# Mutational analysis of a minibinder against RsmD

The target was the bacterial 16S rRNA (guanine(966)-N(2))-methyltransferase RsmD.

Target sequence: MRVIAGTRKGHLLLAPRHRQVRPTSSRARTVLFDVLGQETRATRVLDLFAGAGGLGIEALSRGAAWVDFVESSRQHAQLIQKNLQKTHLDDHAAVLVEDAFAFLARRGEAHPPYDLVLADPPYDFDGYSRLLQALAAPALLAASGRLVLETSVRLRLPPAPSGLQLRSERRISETRLLFYQRE

Starting binder sequence: SEKEELIEFLEKLFKEFNVPEDDLESGIVIVISDKTYERIKKFLPDFKLDEDKEVTAKKFLEAIEKLKQ

A model of the two together, with the target as the first chain:
């Protein structure tokens, strides 16, 4: 997996042992950040269900000011930090080992909200309604802040909760990208 | 100074824990880089982490307080 654009373009990132769908994942990242355009610049970003950190690191390469990476797997959290070091972006990030919902539940108004949330839940994830509800909160997502949710095209999604508007959708092979904005 | 820049960075990381002081023993950890670990050890030679460099909120706060002394 490589950084696609920005200040760290071309850097090779370490990935989990799961080697399938690599080309599709790169295409999805390209489309995701093409849709966001300049909105990553100078932002606070949350990479929720971060995996090896590909989405958050791409955001940093494209000018995000800070990324919090949240990943419940210690092994994957270690990969995120190694990838941050390989790209020289570790001074612009925090890597937290924590369950995503536990993380969201303990964020309050004392912590600055995020301008952009990137969420790529695991394959079997069944908490989409709960997740969207949590991310509609002003404490989590700033006014006009964006949420990008990556799902399988096969999943039935709940309706967007009050306060969060689905603005567009993109399909890349078996992957669906959903772009929400907070009112 | 180099030390003050480190303290600022560590305080920023500690703020991202977002845990109350009476819950510093929570299981939440931040993974720090090799670079950050070596920066801390430069000023606190007795500061030690396992190879995974996972830091609890309590240990992080203790490091910050020692650096400020």
């Amino acid at each position: 997996m490589r950084v696609i654009a920005g200040t760290r373009k071309g850097h090779l990132l370490l990935a989990p042992r799961h080697r399938q769908v690599r080309p599709t994942s790169s295409r999805a990242r390209t489309v995701l950040f093409d849709v966001l355009g300049q909105e990553t610049r100078a932002t606070r970003v949350l990479d929720l269900f971060a995996g090896a950190g590909g989405l958050g690191i791409e955001a940093l390469s494209r000018g995000a000011a800070w990324v919090d990476f949240v990943e419940s797997s210690r092994q994957h959290a270690q990969l995120i930090q190694k990838n941050l070091q390989k790209t020289h972006l570790d001074d612009h990030a925090a890597v937290l080992v924590e369950d995503a919902f536990a993380f969201l539940a303990r964020r309050g108004e004392a912590h600055p909200p995020y301008d952009l949330v990137l969420a790529d839940p695991p394959y079997d994830f069944d908490g989409y309604s709960r997740l969207l509800q949590a991310l509609a909160a002003p404490a989590l997502l700033a006014a006009s802040g964006r949420l990008v949710l990556e799902t399988s095209v096969r999943l039935r999604l709940p309706p967007a909760p009050s306060g969060l508007q689905l603005r567009s959708e993109r399909r890349i092979s078996e992957t669906r990208l959903l772009f929400y904005q907070r009112e | 100074s180099e030390k003050e820049e480190l303290i600022e960075f560590l305080e920023k990381l500690f703020k991202e824990f977002n845990v109350p002081e009476d819950d510093l023993e929570s299981g939440i950890v931040i993974v720090i880089s090799d670079k950050t670990y070596e920066r801390i050890k430069k000023f606190l030679p007795d500061f030690k982490l396992d190879e995974d460099k996972e830091v609890t909120a309590k240990k992080f706060l203790e490091a910050i307080e020692k650096l400020k002394q």

All structures were computed, and each mutation's effect was judged by comparing predicted interfaces, not by measurement.

## 1. V31A/D52A

V31A/D52A, made on the starting design as template, was predicted to weaken binding greatly. Val31, in the binder's first strand, had rested against the target's Gln78, Gln81 and Val95. Alanine kept the backbone hydrogen bonds but lost the side-chain packing with the glutamines. At binder loop position 52, alanine gave up the backbone hydrogen bond and close contact with target Gln78. Nearby contacts loosened too, suggesting that the smaller side chains left this target helix poorly supported.

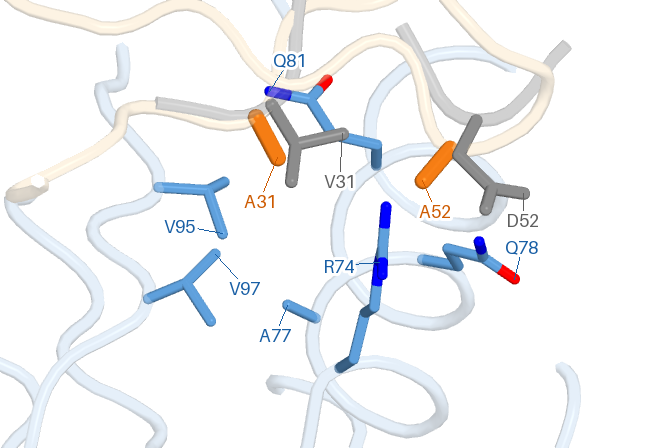
V31A/D52A near target Gln78, Gln81 and Val95, with old side chains in gray, new ones in orange and target residues in blue. In every panel, a dashed line is a polar contact in that particular model; the text follows the consensus of the predictions, so the two can differ.

## 2. F17E/N18A

F17E/N18A ranked far lower than the template. At the end of the binder's first helix, Glu17 formed a salt bridge with target Arg106 and touched Leu96, but it lay near the like-charged Asp68 and lacked phenylalanine's backbone hydrogen bond to Arg106. In the following loop, Ala18 lost asparagine's hydrogen bonds to Arg106 and only grazed target His111. The new salt bridge apparently could not make up for these changes.

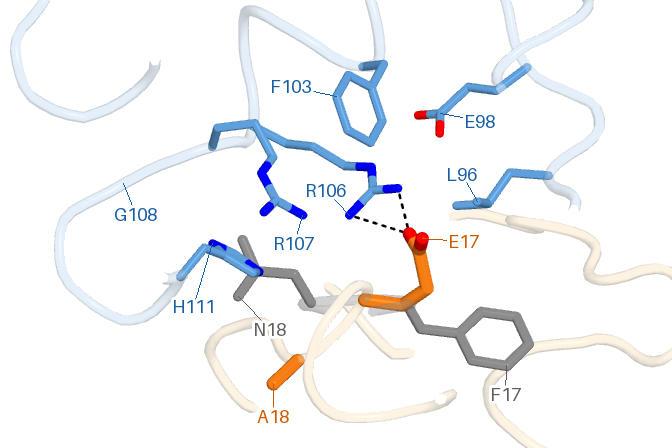
F17E/N18A with target Leu96, Arg106 and His111.

## 3. I28A/S33E

The predicted effect of I28A/S33E was strongly negative. No reliable binding pose emerged, so only the old contacts offered clues. Binder Ile28, in the loop before the first strand, had leaned on target Glu98 and Arg106, which alanine would struggle to reach. Binder Ser33 had donated a hydrogen bond to target Asp90, and glutamate would put a negative charge beside that acid.

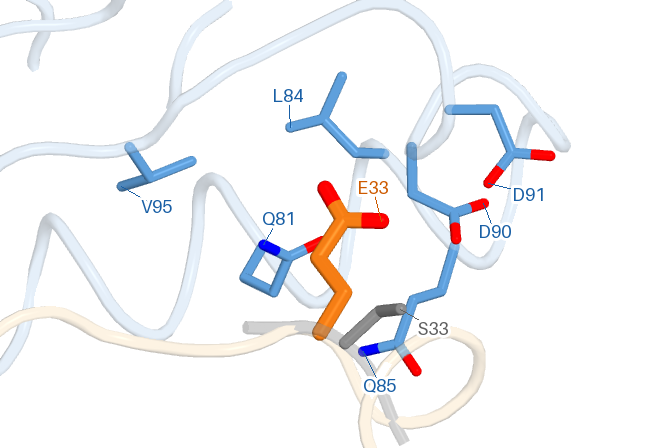
S33E, overlaid on the earlier design's pose, with target Gln81, Gln85 and Asp90.

## 4. F17Y/E54M

F17Y/E54M ranked much worse, and its position on the target was uncertain. Glu54, in the binder's second strand, had formed a salt bridge with target Arg74 and a hydrogen bond with Gln78. Losing these to uncharged methionine was a plausible cause, although the hydroxyl added at binder position 17 may also have mattered.

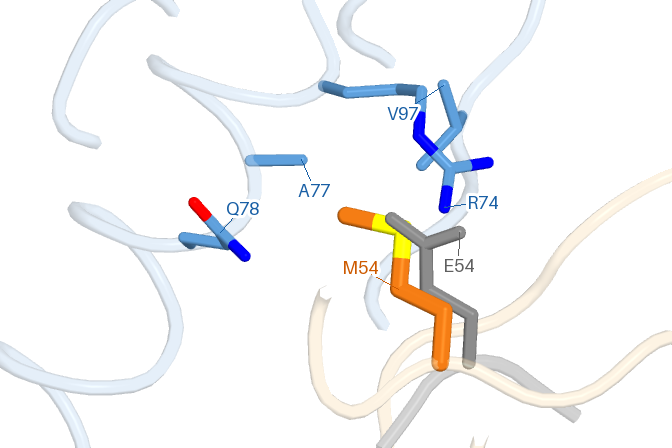
E54M beside target Arg74 and Gln78.

## 5. N18Y/D34Y

For N18Y/D34Y, the prediction was much weaker binding, with no dependable pose. Binder Asn18 had sat against target Arg106 and His111, while Asp34, in the binder's second helix, had touched target Gln85 and hydrogen-bonded to it through the backbone. A large ring at either site might have pushed the binder backbone away from its partner.

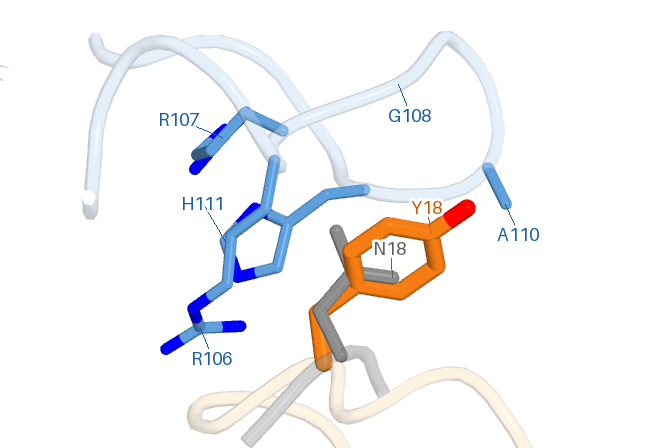
N18Y near target Arg106, Arg107 and His111.

## 6. S33H/K35N

S33H/K35N ranked far below the template and could not be placed with confidence. The binder's small Ser33 had nestled among target Gln81, Gln85 and Asp90, where histidine may not have fitted. Asparagine also removed the positive charge with which Lys35, in the binder's second helix, had paired with target Asp91.

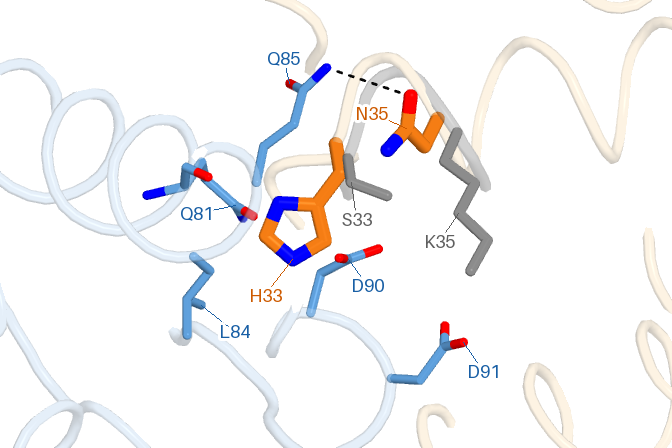
S33H/K35N with target Gln81, Gln85, Asp90 and Asp91.

## 7. E16R/F17Y

A large loss of binding was predicted for E16R/F17Y, whose pose was unresolved. Glu16, in the binder's first helix, had made salt bridges with target Arg44 and Arg107. Arginine would relieve the repulsion from target Asp68 but bring a long, positive side chain up to those arginines. Tyr17 had now appeared in two poorly ranked variants, so the charge reversal could not be singled out.

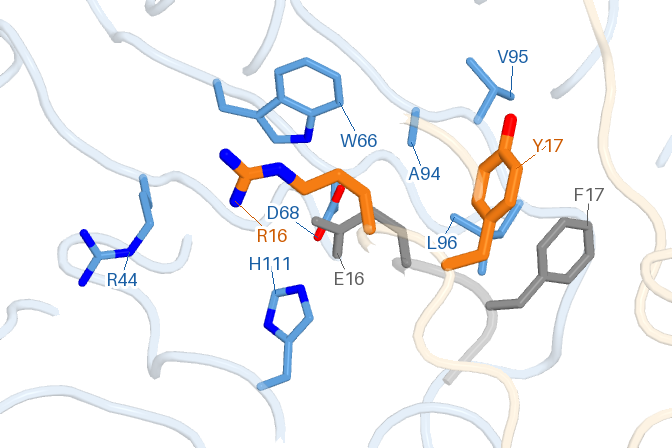
E16R/F17Y near target Arg44, Trp66, Asp68 and Leu96.

## 8. I28V/I30R

I28V/I30R also ranked much lower, without a trustworthy pose. Ile30, in the binder's first strand, had made a hydrophobic contact with target Leu96, and burying arginine's charge there would probably be costly. Valine at binder position 28 also offered less surface to target Glu98 and Arg106.

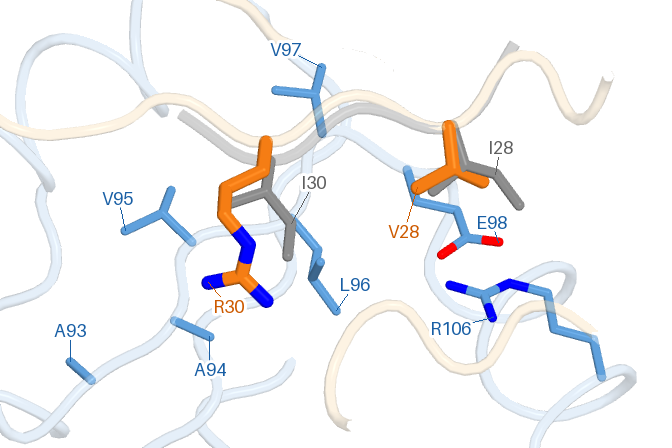
I28V/I30R with target Leu96, Glu98 and Arg106.

## 9. K12H/I32V

K12H/I32V had a large negative predicted effect and left the pose in doubt. Lys12, in the binder's first helix, had lain against target Trp66, a contact that suits lysine's long, flexible chain. Binder loop residue Ile32 had scarcely reached target Gln81. These modest contacts did not readily explain so large a drop.

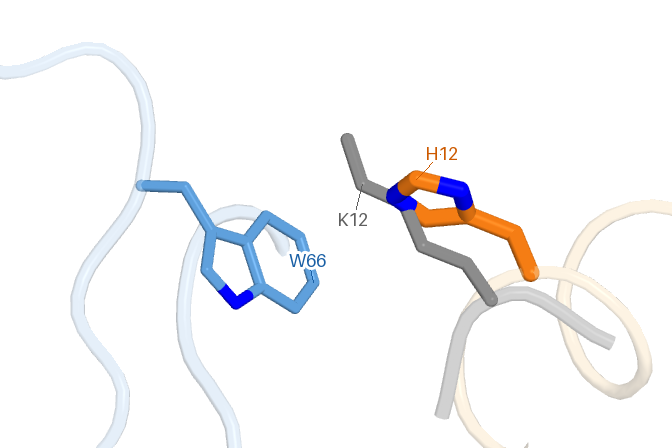
K12H beside target Trp66.

## 10. V29A/D52N

V29A/D52N was predicted to weaken binding. In the binder's first strand, Ala29 preserved the backbone pairing with target Val97 but lost valine's side-chain contact with it. Binder Asn52 still touched and hydrogen-bonded to target Gln78, which made the lost hydrophobic packing the likelier cause. Elsewhere the changes were mixed: binder Val31 reached target Ala77, for example, while binder Phe9 left target Trp66.

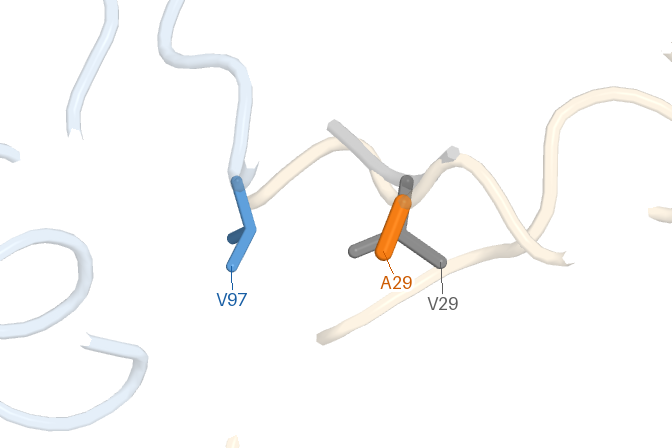
V29A next to target Val97.

## 11. I32W/S33Y

I32W/S33Y ranked far worse, and no convincing complex was obtained. It put two large aromatics in the loop after the binder's first strand, facing target Gln81. Tyrosine was the third larger replacement for binder Ser33 to accompany a steep fall, consistent with a cramped site, though each had come with another mutation.

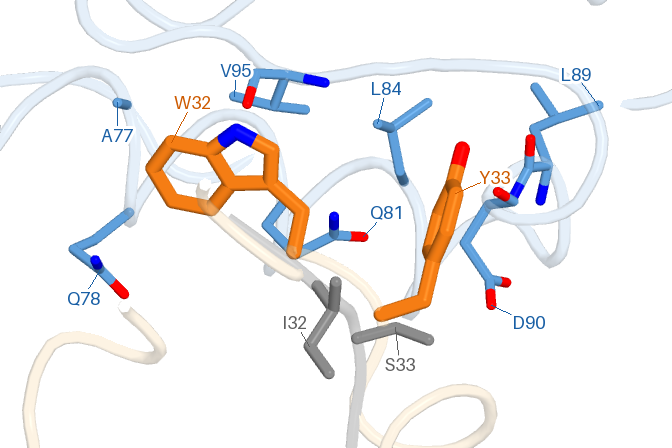
I32W/S33Y, overlaid on the earlier design's pose, with target Gln78, Gln81, Leu84 and Asp90.

## 12. D34L/E54Y

Predicted binding fell sharply with D34L/E54Y, and the pose was again unreliable. Leucine placed a hydrophobic group where binder Asp34 had met the polar target Gln85. Tyrosine at binder position 54, like methionine earlier, could not form the salt bridge with target Arg74. Both mutations removed a negative charge, and their effects could not be separated.

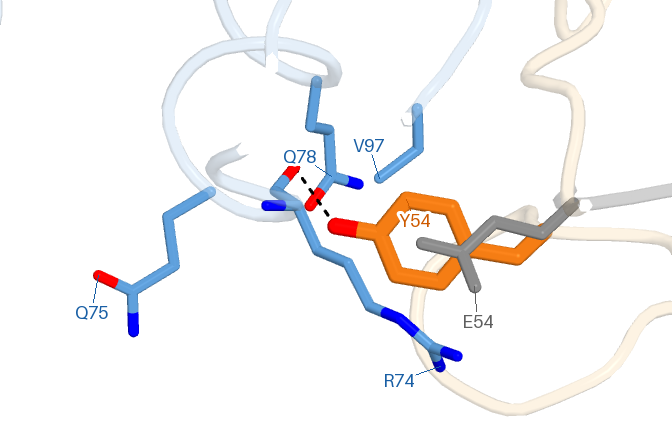
D34L/E54Y's position 54 mutation, E54Y, near target Arg74, Gln75 and Gln78.

## 13. N18G/I28Y

N18G/I28Y ranked higher and became the new template. Binder Gly18 kept the backbone hydrogen bond to target Arg106, despite giving up asparagine's other contacts. Alanine had not kept that bond, so glycine's conformational freedom may have suited this loop. Binder Tyr28 met target Glu98 and Arg106 as isoleucine had, perhaps offering their long side chains a broader surface. Either mutation could have supplied the gain, which came even though binder Lys12 moved near the like-charged target Arg44.

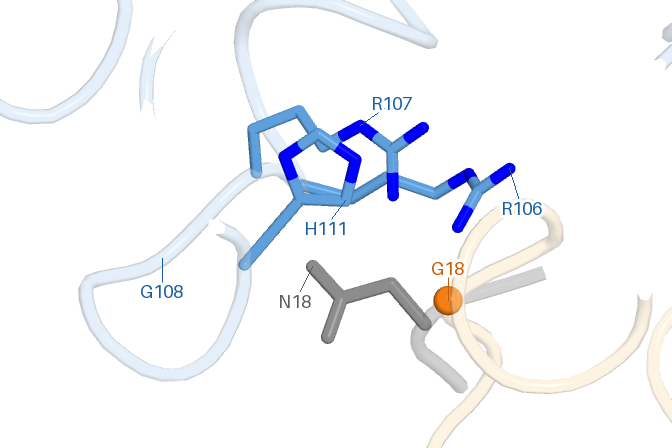
N18G with target Arg106, Arg107 and His111.

## 14. E16S/D22K

Against the new template, E16S/D22K was predicted to weaken binding substantially. Binder Ser16 lost the salt bridge to target Arg44, but it hydrogen-bonded to Trp66 and Asp68, removed the repulsion from Asp68 and kept the backbone bond to Arg107. Binder loop position 22 had no persistent target contact as either aspartate or lysine. The contacts did not account well for the size of the loss.

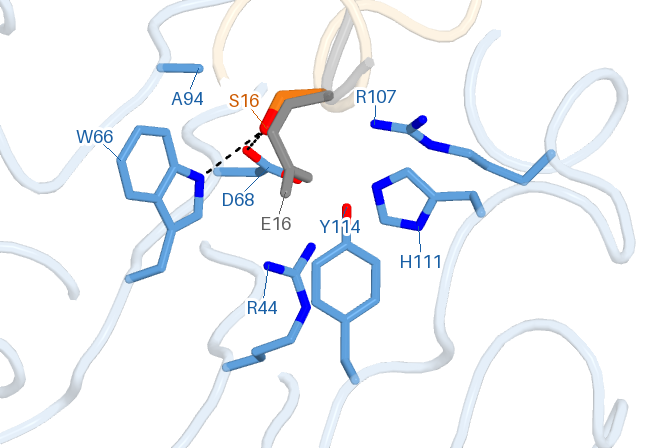
E16S among target Arg44, Trp66, Asp68 and Arg107.

## 15. F17M/V29L

The predicted effect of F17M/V29L was positive, and both mutations joined the template. Binder Leu29 retained the backbone pairing and side-chain contact with target Val97 and extended to Arg74. Its neighbor Ile30 regained a contact with target Leu96. Binder Met17 kept the backbone hydrogen bond to target Arg106 and added nothing visible. Together with the earlier V29A result, this suggested that position 29 benefited from more hydrophobic bulk, although methionine may have contributed.

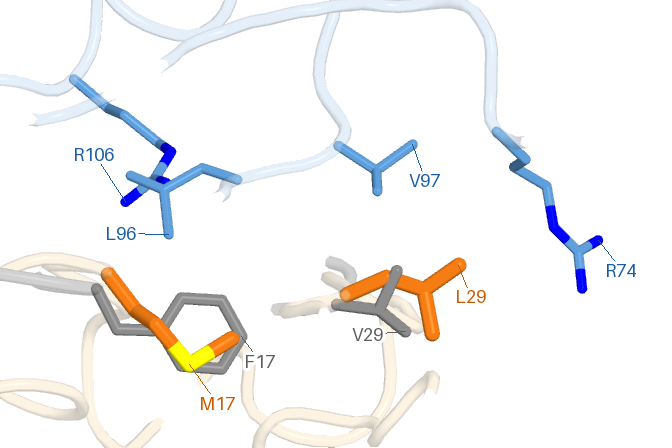
F17M/V29L with target Arg74, Leu96, Val97 and Arg106.

## 16. E16S/D52Y

E16S/D52Y ranked about level with the template and was not kept. Binder Ser16 traded the salt bridges with target Arg44 and Arg107 for hydrogen bonds to Trp66 and Asp68, and the like-charge encounters with Asp68 and Arg44 disappeared. These changes may have canceled out. Binder Tyr52 touched target Gln78 just as aspartate had. The result cast suspicion on D22K in variant 14, though the template had since changed.

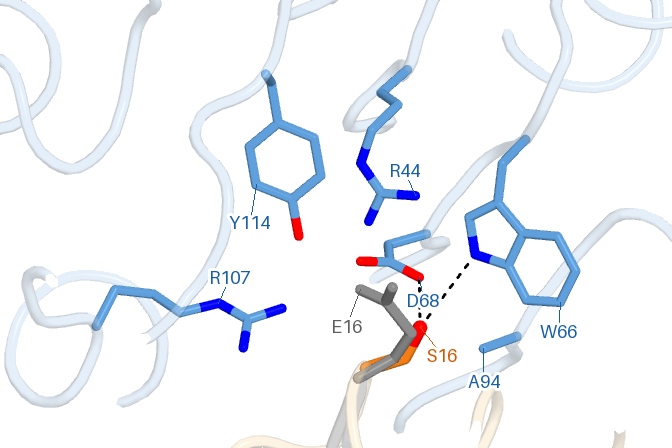
E16S near target Arg44, Trp66, Asp68 and Arg107.

## 17. Y28H/S33T

Y28H/S33T was predicted to weaken binding markedly. Binder His28 still met target Arg106 but no longer reached Glu98. Binder Thr33 stayed among target Gln81, Gln85 and Asp90 yet lost the hydrogen bond to Asp90, possibly because its extra methyl group turned the hydroxyl away. Binder Val31 also lost contact with target Ala77. A new salt bridge from binder Lys35 to target Asp90 evidently did not compensate.

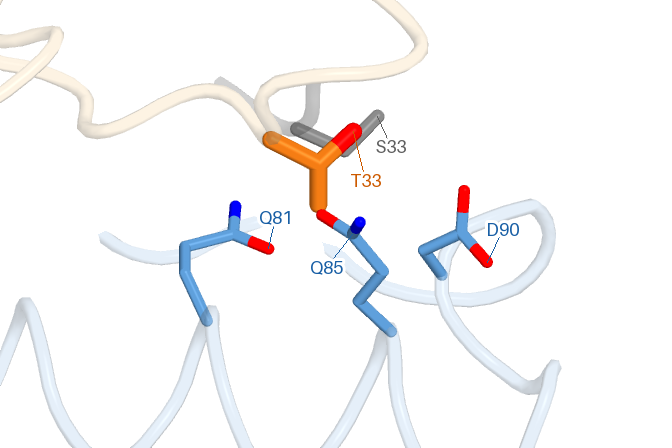
S33T with target Gln81, Gln85 and Asp90.

## 18. F9H/E16S

F9H/E16S left predicted binding essentially unchanged, so the template stood. In the binder's first helix, His9 kept phenylalanine's contact with target Asp91 but not with Trp66. Binder Ser16 again exchanged salt bridges for hydrogen bonds to target Trp66 and Asp68. This second neutral result suggested that glutamate was not essential at position 16.

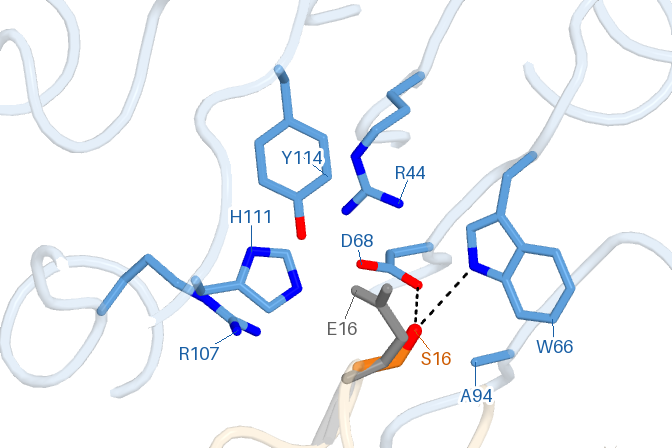
E16S with target Arg44, Trp66, Asp68 and Arg107.

## Final design and what the predictions favor

The best design was variant 15, carrying F17M/N18G/I28Y/V29L. It ranked far higher than the starting design, and its interface was predicted with confidence.

Final binder sequence: SEKEELIEFLEKLFKEMGVPEDDLESGYLIVISDKTYERIKKFLPDFKLDEDKEVTAKKFLEAIEKLKQ

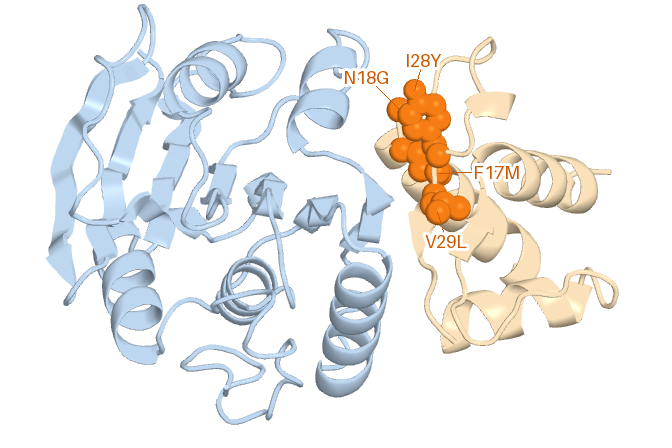
The final complex, with the target in pale blue, the binder in pale orange and the side chains that differ from the start as orange spheres.

Because mutations came in pairs, preferences at single positions remained inferences. The predictions favored a binder strand paired with the target's Val95 to Val97 segment and lined with hydrophobic side chains: leucine at 29 for Val97 and Arg74, isoleucine at 30 for Leu96, and valine at 31 for Ala77, Gln81 and Val95. Around target Arg106, they favored tyrosine at binder position 28, which also reached Glu98, and methionine and glycine at 17 and 18, which preserved backbone hydrogen bonds.

On the other flank, the best designs kept a small hydrogen-bond donor, Ser33, for target Asp90, along with Asp34 at target Gln85 and the salt bridges from Lys35 to target Asp91 and from Glu54 to target Arg74. Binder Phe9, Lys12 and Leu13 covered target Trp66. There appeared to be some latitude for histidine at 9, serine at 16 and tyrosine at 52.

The predictions argued against shrinking binder positions 28, 29 or 31, placing a charge at 30, enlarging Ser33 even slightly, or removing the acid at 54. Variants with arginine at 16, tyrosine at 17 or 18, histidine at 12 or lysine at 22 also ranked far lower, so these were best avoided too.